# Editing a nanobody against a DUF695 protein

The target is a DUF695 domain-containing protein from Bacteroidota.

Target sequence: MKKEITPPIVENIAVAIVPEQNEENEKVWNVYLLNLRETDIEGVIISSKGYGFINNEQRNTSVLRHFIQTLPAKSYSKIEPIIEEVFALNNEYWVSFFYNNTLYDKKYVFLAESICESFFTDIPLIKKRGVLII

Starting nanobody, numbered sequentially rather than by an antibody scheme: EVQLVESGGGLVQAGGSLRLSCAASGFGENIERGTWYRQAPGKEREWVAAIYEDGMAYYADSVKGRFTISRDNSKNTVYLQMNSLKPEDTAVYYCNVRDPSGPDSGPLYWGQGTQVTVSS

The two are predicted to dock like this:
């Protein structure tokens, strides 16, 4: 096995988890992908997986995937809801996209118990507060 | 342990065709993403094509319309059909796969590659 390529660095792409209200005024948490770049990105895939330990037993969730053909510069997309029961796990998001004939990848990990109000910040573009990883 | 075997390269006349294969083993689940890269002598390795688990495919501009990436999940294999080959397609072709069930933040898995030579 041969390893000789330096992966391209991902900058100005963020994942946020934001508490909101649905159409029925119920509290929900939603995952957002933010393109903070000055350029559009293409062929965007974001994959989610939860893992960790509950009651000293390893727990893993299914892997879910979402596709966005184009995510314009300085825009965002609501990806999926997330339920509070999985906040006890690590929640990993893999983001990949294409730009200028180059494939980019980055892993974003919300550590167990890190999705809480003590870590809230202002989320760019969305005008809401939540947990943000850039 | 993950293992990748590239095959299908060779010498071909300009305008000809070749089909590359990348057989992967050691994964616990299907390949999430299969990718082909190539490296010509004296040049940096460049991305060629990618295919995701759902069958969506993406191509570099230089090969779009001539190359087709595909996959066979029953064989855990990714293919690259190369048509209308040009001398500038001459390179060593490498496949890379992503394992959705394990940690993937470290080294990329690469084989030795397969040589494609296009004569004029």
């Amino acid at each position: 096995m041969k390893k000789e390529i330096t992966p391209p660095i991902v900058e100005n792409i963020a994942v946020a988890i934001v508490p909101e209200q649905n159409e029925e005024n119920e509290k929900v948490w939603n995952v957002y992908l933010l393109n903070l770049r000055e350029t559009d990105i293409e062929g965007v895939i974001i994959s989610s997986k939860g893992y960790g330990f509950i009651n000293n037993e390893q727990r893993n969730t299914s892997v879910l995937r979402h596709f966005i053909q184009t995510l314009p510069a300085k825009s965002y997309s609501k990806i999926e809801p997330i339920i509070e029961e999985v906040f006890a796990l690590n929640n990993e998001y893999w983001v990949s996209f294409f730009y200028n004939n180059t494939l980019y990848d980055k892993k974003y990990v919300f550590l167990a118990e890190s999705i809480c109000e003590s870590f809230f910040t202002d989320i760019p573009l969305i005008k809401k507060r939540g947990v943000l990883i850039i | 342990e993950v293992q990748l075997v590239e095959s299908g390269g060779g010498l071909v006349q300009a305008g000809g065709s070749l089909r590359l294969s990348c057989a992967a083993s050691g994964f616990g689940e299907n390949i999430e993403r299969g990718t082909w890269y190539r490296q010509a002598p004296g040049k940096e390795r460049e991305w060629v094509a990618a295919i995701y688990e759902d069958g969506m495919a993406y191509y570099a501009d230089s090969v779009k319309g001539r190359f087709t990436i595909s996959r066979d999940n029953s064989k855990n294999t990714v293919y690259l059909q190369m048509n209308s080959l040009k001398p500038e397609d001459t390179a060593v072709y490498y496949c890379n796969v992503r394992d959705p069930s394990g940690p993937d933040s470290g080294p990329l898995y690469w084989g030795q590659g397969t040589q494609v030579t296009v004569s004029s």

Every structure and outcome here is computed, and none has been confirmed by experiment.

## 1. Y52->K

Binder Y52 lies in CDR2, with no known partners because the starting design has no reliable placement on the target. How would lysine here change the interaction?

Result: It is predicted to weaken it. The variant cannot be placed reliably either, so contacts offer no explanation. The starting design remains the parent.

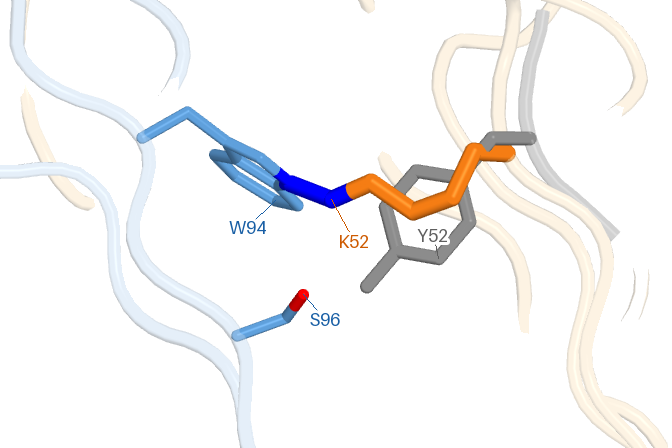
Y52->K near target W94 and S96, with the old binder laid onto the new pose, the old side chain gray, the new one orange and target residues blue. Each close-up shows one of several predicted models, with close polar atoms joined by dashes; the discussion ignores those that don't recur across predictions.

## 2. E53->D + D54->I + M56->N + R98->K

Three edits fall in CDR2 and one in CDR3, still with no dependable contacts to guide us. Is this variant a better binder than the parent?

Result: Yes, it is predicted to be better, and it becomes the parent. A defined pose appears, with binder D53 forming a salt bridge to target R65 and binder K98 resting against target W94. Binder I54 grazes target I45 and R65, while binder N56 grazes target I45 and F67. The shorter acid may suit the arginine's position, but no single edit can take the credit.

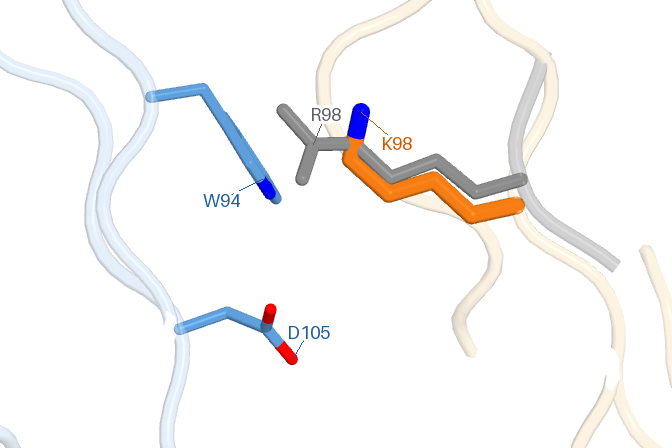
R98->K beside target W94 and D105.

## 3. Y52->T + P100->Q + P107->E

Binder Y52 now lies against target I45 and hydrogen-bonds to target S96. In CDR3, P100 brushes target K49 and P107 has no regular partner. Would these edits raise or lower binding?

Result: Lower it sharply, the prediction says, and the defined pose is lost. Threonine may be too short to replace the ring's packing, and removing two prolines may loosen CDR3.

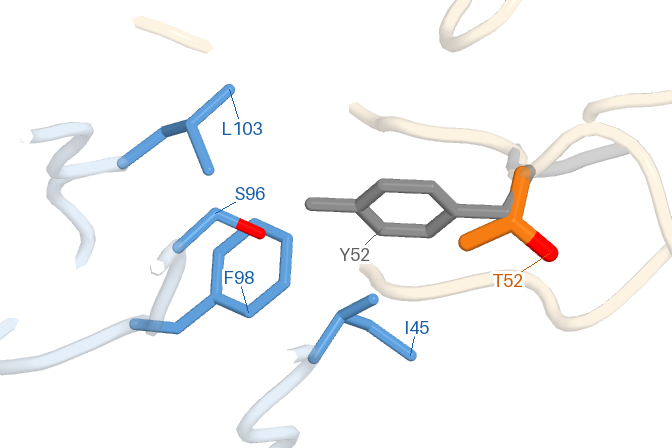
Y52->T laid onto the parent's pose, with target I45, S96, F98 and L103.

## 4. Y58->F + K98->G + P103->G + L108->H

In CDR2, Y58 sits against target G43, F67 and F98. In CDR3, K98 meets target W94, P103 skims target K107, and L108 makes no lasting contact. True or false: these edits change binding very little?

Result: False; predicted binding deteriorates greatly, leaving no reliable pose. Glycine at binder position 98 removes the side chain that covers target W94, a plausible cost, though the four edits cannot be separated here.

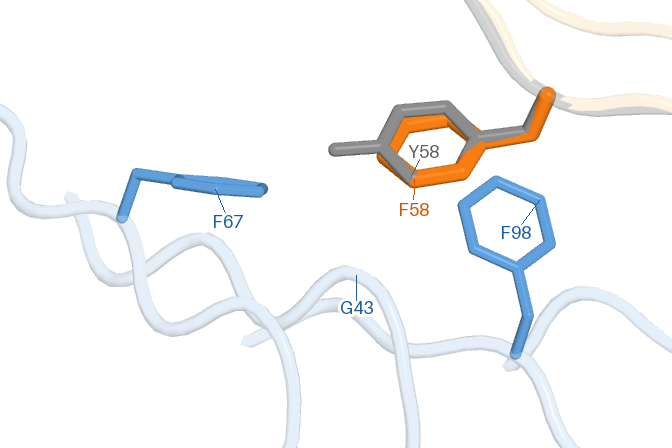
Y58->F laid onto the parent's pose, with target G43, F67 and F98.

## 5. E32->F + D104->T + P107->E

In CDR1, E32 lies along target R65 and forms a salt bridge with it. Binder D104 and P107 have no consistent partners. How would the interaction change?

Result: It likely wouldn't, as predicted binding is about the same, and the parent stays. Binder F32 still lies along target R65, binder T104 lightly meets target K49, E92 and K107, and binder E107 finds no partner. A ring against arginine may compensate for the lost charge pair.

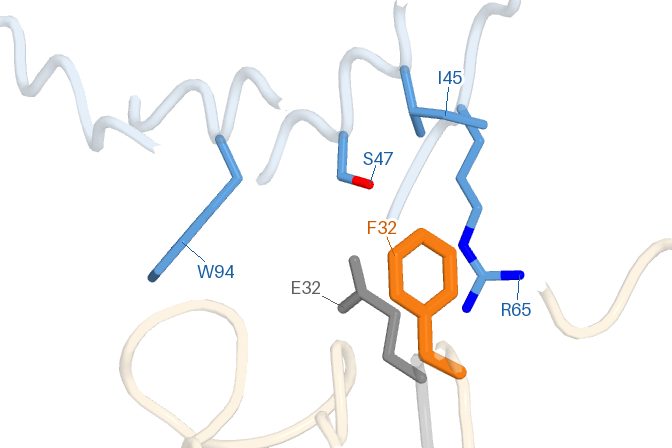
E32->F among target I45, S47, R65 and W94.

## 6. R33->E + Y52->P + Y58->N

In CDR1, R33 leans on target L103 and forms a salt bridge with target D105. Binder Y52 contacts target I45 and S96, and binder Y58 covers target G43, F67 and F98. Does this variant improve on the parent?

Result: No, it is predicted to be a far poorer binder, without a settled pose. Reversing the charge probably repels target D105, while losing both rings would strip away nonpolar packing.

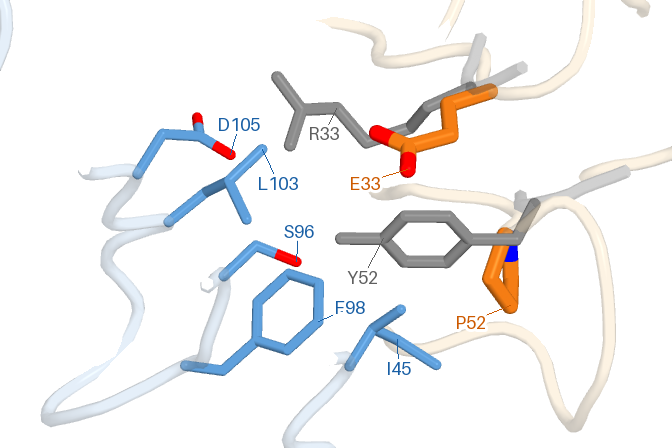
R33->E + Y52->P laid onto the parent's pose, with target I45, S96, L103 and D105.

## 7. E32->Y + I54->F + P107->M

Binder E32 pairs with target R65, binder I54 just reaches target I45 and R65, and binder P107 has no stable contact. Should we expect binding to rise or fall?

Result: It is predicted to fall steeply, and the placement becomes uncertain. Since variant 5 tolerates a ring at position 32, the trouble may be the added hydroxyl, or two large rings crowding near target R65.

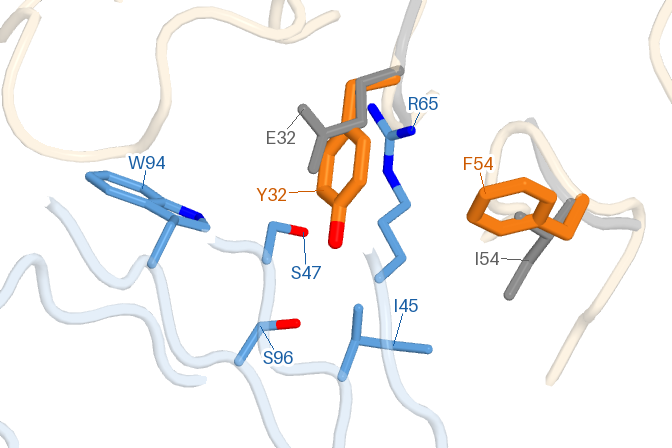
E32->Y + I54->F laid onto the parent's pose, with target I45, S47, R65 and W94.

## 8. L108->F

Binder L108, in CDR3, has no persistent contact with the target. True or false: phenylalanine here makes little difference?

Result: False; predicted binding improves, and this variant becomes the parent. Binder F108 packs against target W94 and D105, suggesting that the broad ring reaches surface that leucine misses. Target S96 also switches its hydrogen bond from binder Y52 to binder R33. This lone edit earns the credit, though some of its effect may come through that rearrangement.

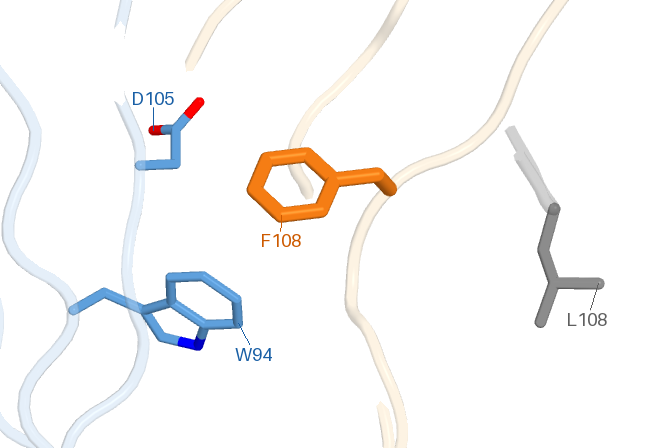
L108->F beside target W94 and D105, with the old binder laid onto the new pose.

## 9. Y52->F + D53->F + Y58->R

In the parent's CDR2, Y52 rests on target I45 and F98, D53 pairs with target R65, and Y58 rests on target G43 and F98. What would these edits do to the interaction?

Result: They are predicted to weaken it greatly, and no trustworthy pose remains. Likely costs are the removal of the acid facing target R65 and the arrival of a charge on the nonpolar patch around target F98.

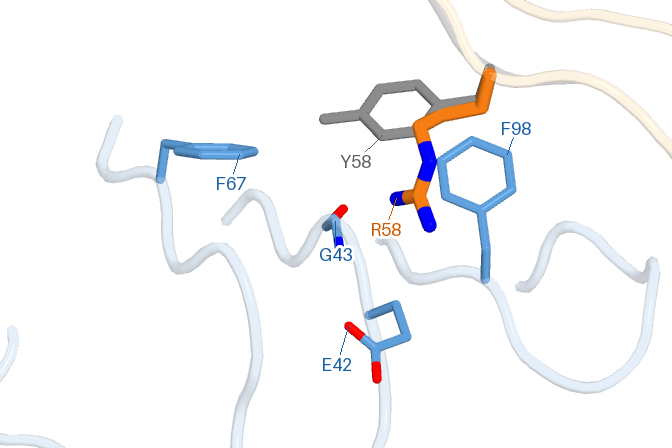
Y58->R laid onto the parent's pose, with target E42, G43, F67 and F98.

## 10. R33->Y + N56->D + S101->T + D104->G

Binder R33 engages target S96, L103 and D105. Binder N56, S101 and D104 only brush target F67, K49 and K107, respectively. Is this the better binder?

Result: No, it is modelled as much poorer, with no dependable placement. Tyrosine cannot reproduce the salt bridge to target D105. That makes R33->Y the leading suspect, although the other edits may contribute.

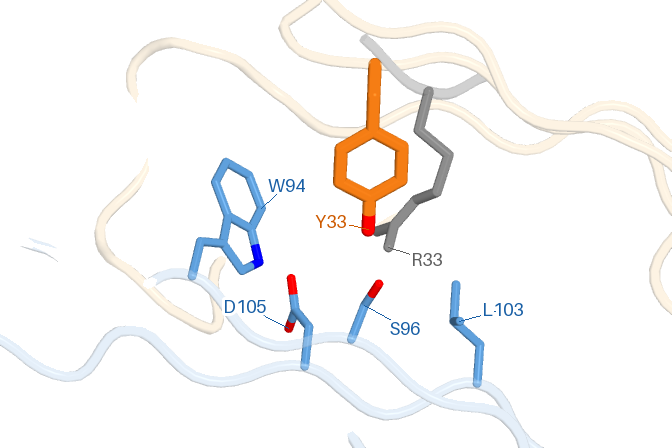
R33->Y near target W94, S96, L103 and D105.

## 11. R33->W + T35->R + A50->I + Y58->Q

In CDR1, R33 holds target S96, L103 and D105, and T35 grazes that same leucine. In CDR2, A50 and Y58 both meet target F98, with the tyrosine also on target G43. Would binding go up or down?

Result: Far down in the prediction, and the pose is unresolved. Three larger side chains may overfill a close-fitting surface, while the variant also gives up a salt bridge and the ring at position 58.

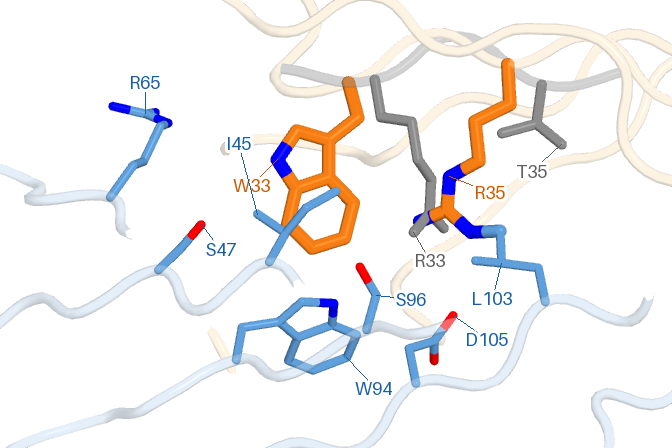
R33->W + T35->R near target W94, S96, L103 and D105.

## 12. S101->D + P107->I + F108->Y

In the parent's CDR3, S101 skims target K49, P107 now lies against target W94, and F108 covers target W94 and D105. True or false: binding hardly changes?

Result: False; computed binding deteriorates, though the pose stays defined. Binder Y108 contacts target P7 and hydrogen-bonds to target D105, and binder D101 brushes target K49 and V63. However, neither binder I107 nor Y108 packs against target W94. The new hydrogen bond apparently fails to repay that loss.

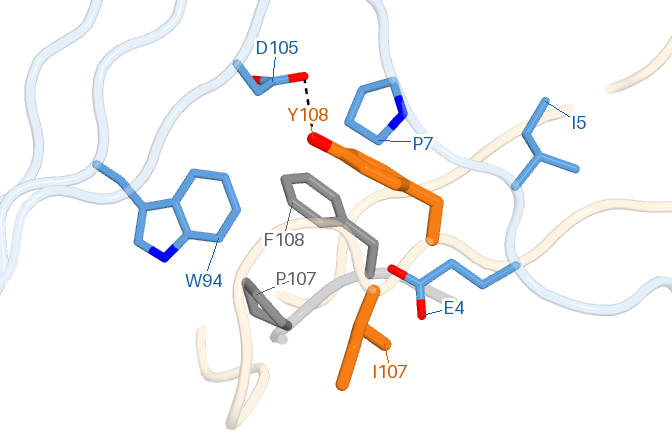
F108->Y + P107->I near target P7, W94 and D105.

## 13. G102->Y

Binder G102, in CDR3, makes only glancing contact with target K49. How would a tyrosine alter the interaction?

Result: It is expected to weaken it severely, leaving no convincing pose. So slight a contact does not explain the loss. Glycine may permit a loop shape that tyrosine cannot easily adopt.

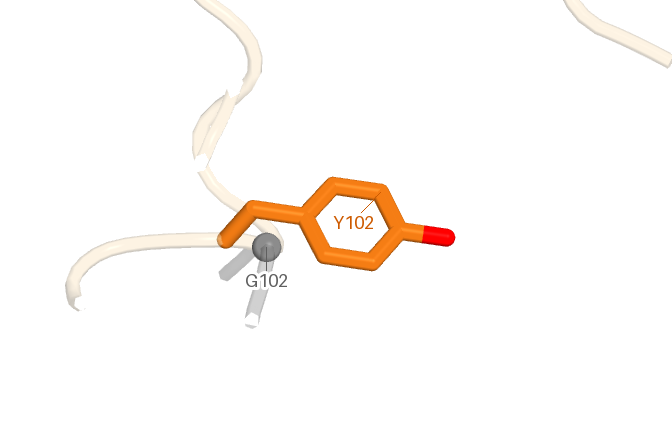
G102->Y, with no target residue near enough to be drawn.

## 14. Y52->K + G102->N + P107->G

Binder Y52 lies on target I45 and F98, binder G102 grazes target K49, and binder P107 meets target W94. Does this variant bind better than the parent?

Result: No, it is predicted to bind far worse and cannot be placed with confidence. Lysine at position 52 is also unfavorable in variant 1, and replacing G102 is costly in variant 13. Lost packing and an altered CDR3 shape could both be involved.

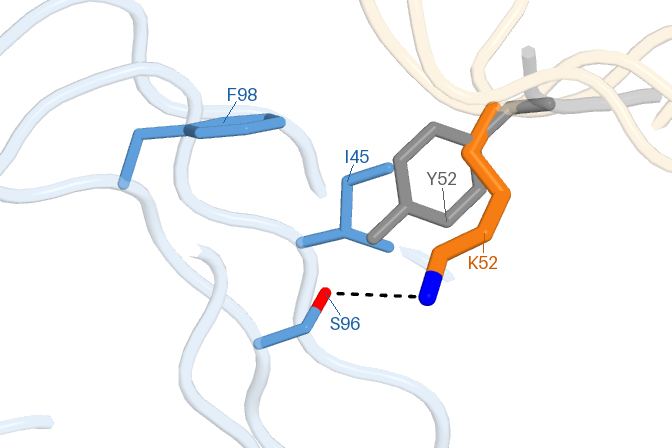
Y52->K beside target I45, S96 and F98.

## 15. N30->E + Y58->F + P103->G

Binder Y58 rests on target G43 and F98. Neither N30 in CDR1 nor P103 in CDR3 has a regular partner in the parent. Would these edits raise or lower binding?

Result: Raise it, according to the prediction, and all three are carried forward. Binder F58 keeps target G43 and F98 and adds target F67, while binder E30 and G103 remain without steady contacts. Dropping the hydroxyl may seat the ring better on this nonpolar patch, but the other edits could act indirectly.

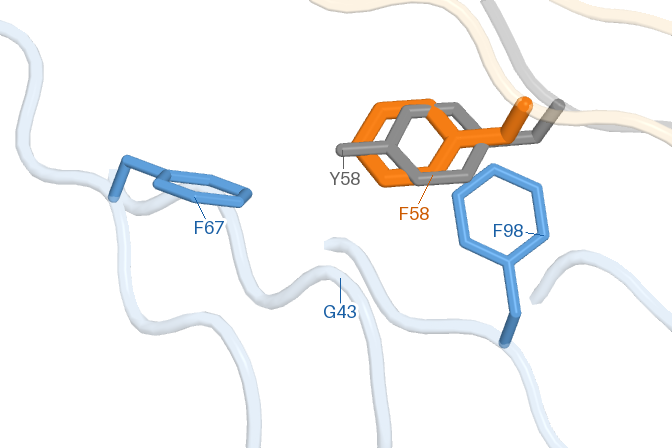
Y58->F against target G43, F67 and F98.

## 16. D53->N

Binder D53, in CDR2, forms a salt bridge with target R65. True or false: the similarly sized asparagine changes binding very little?

Result: False; predicted binding declines, and the parent stays. Binder N53 only brushes target R65. Because this single edit keeps roughly the same shape, the negative charge is probably what matters.

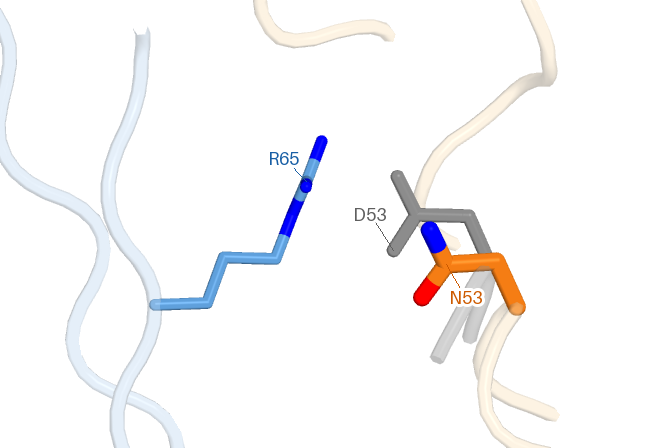
D53->N beside target R65.

## What the predictions favor

The best design is variant 15, predicted to bind far better than the start, with moderate confidence in its interface. It carries N30->E + E53->D + D54->I + M56->N + Y58->F + R98->K + P103->G + L108->F.

Final sequence: EVQLVESGGGLVQAGGSLRLSCAASGFGEEIERGTWYRQAPGKEREWVAAIYDIGNAFYADSVKGRFTISRDNSKNTVYLQMNSLKPEDTAVYYCNVKDPSGGDSGPFYWGQGTQVTVSS

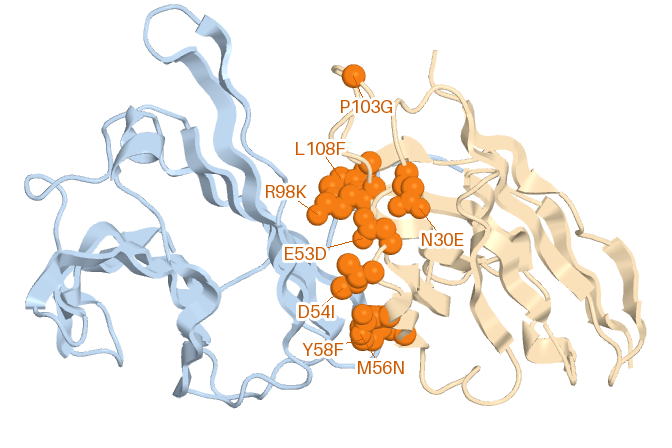
The final complex, with the target pale blue, the binder pale orange and side chains that differ from the start as orange spheres.

The predictions favor aromatic packing on two target patches. Around target G43, I45, F67 and F98, the binder offers rings at 52 and 58 and a small alanine at 50. At target W94, it offers phenylalanine at 108, supported by its own P107 and K98. The unedited framework adds contacts too: binder W47 meets target F98, N101 and L103, binder D61 hydrogen-bonds to target N101, and binder R45 rests on target I5.

They also favor complementary charges beside those patches: aspartate at binder 53 for target R65, and arginine at binder 33 for target D105 and S96. Binder E32 also pairs with target R65, though phenylalanine appears tolerable there.

The predictions argue against neutralizing binder D53, putting lysine at 52 or adding bulk at binder G102. With less certainty, since the edits come in groups, they also disfavor replacing binder R33, putting polar or charged side chains at 58, and trading packing on target W94 for a hydrogen bond.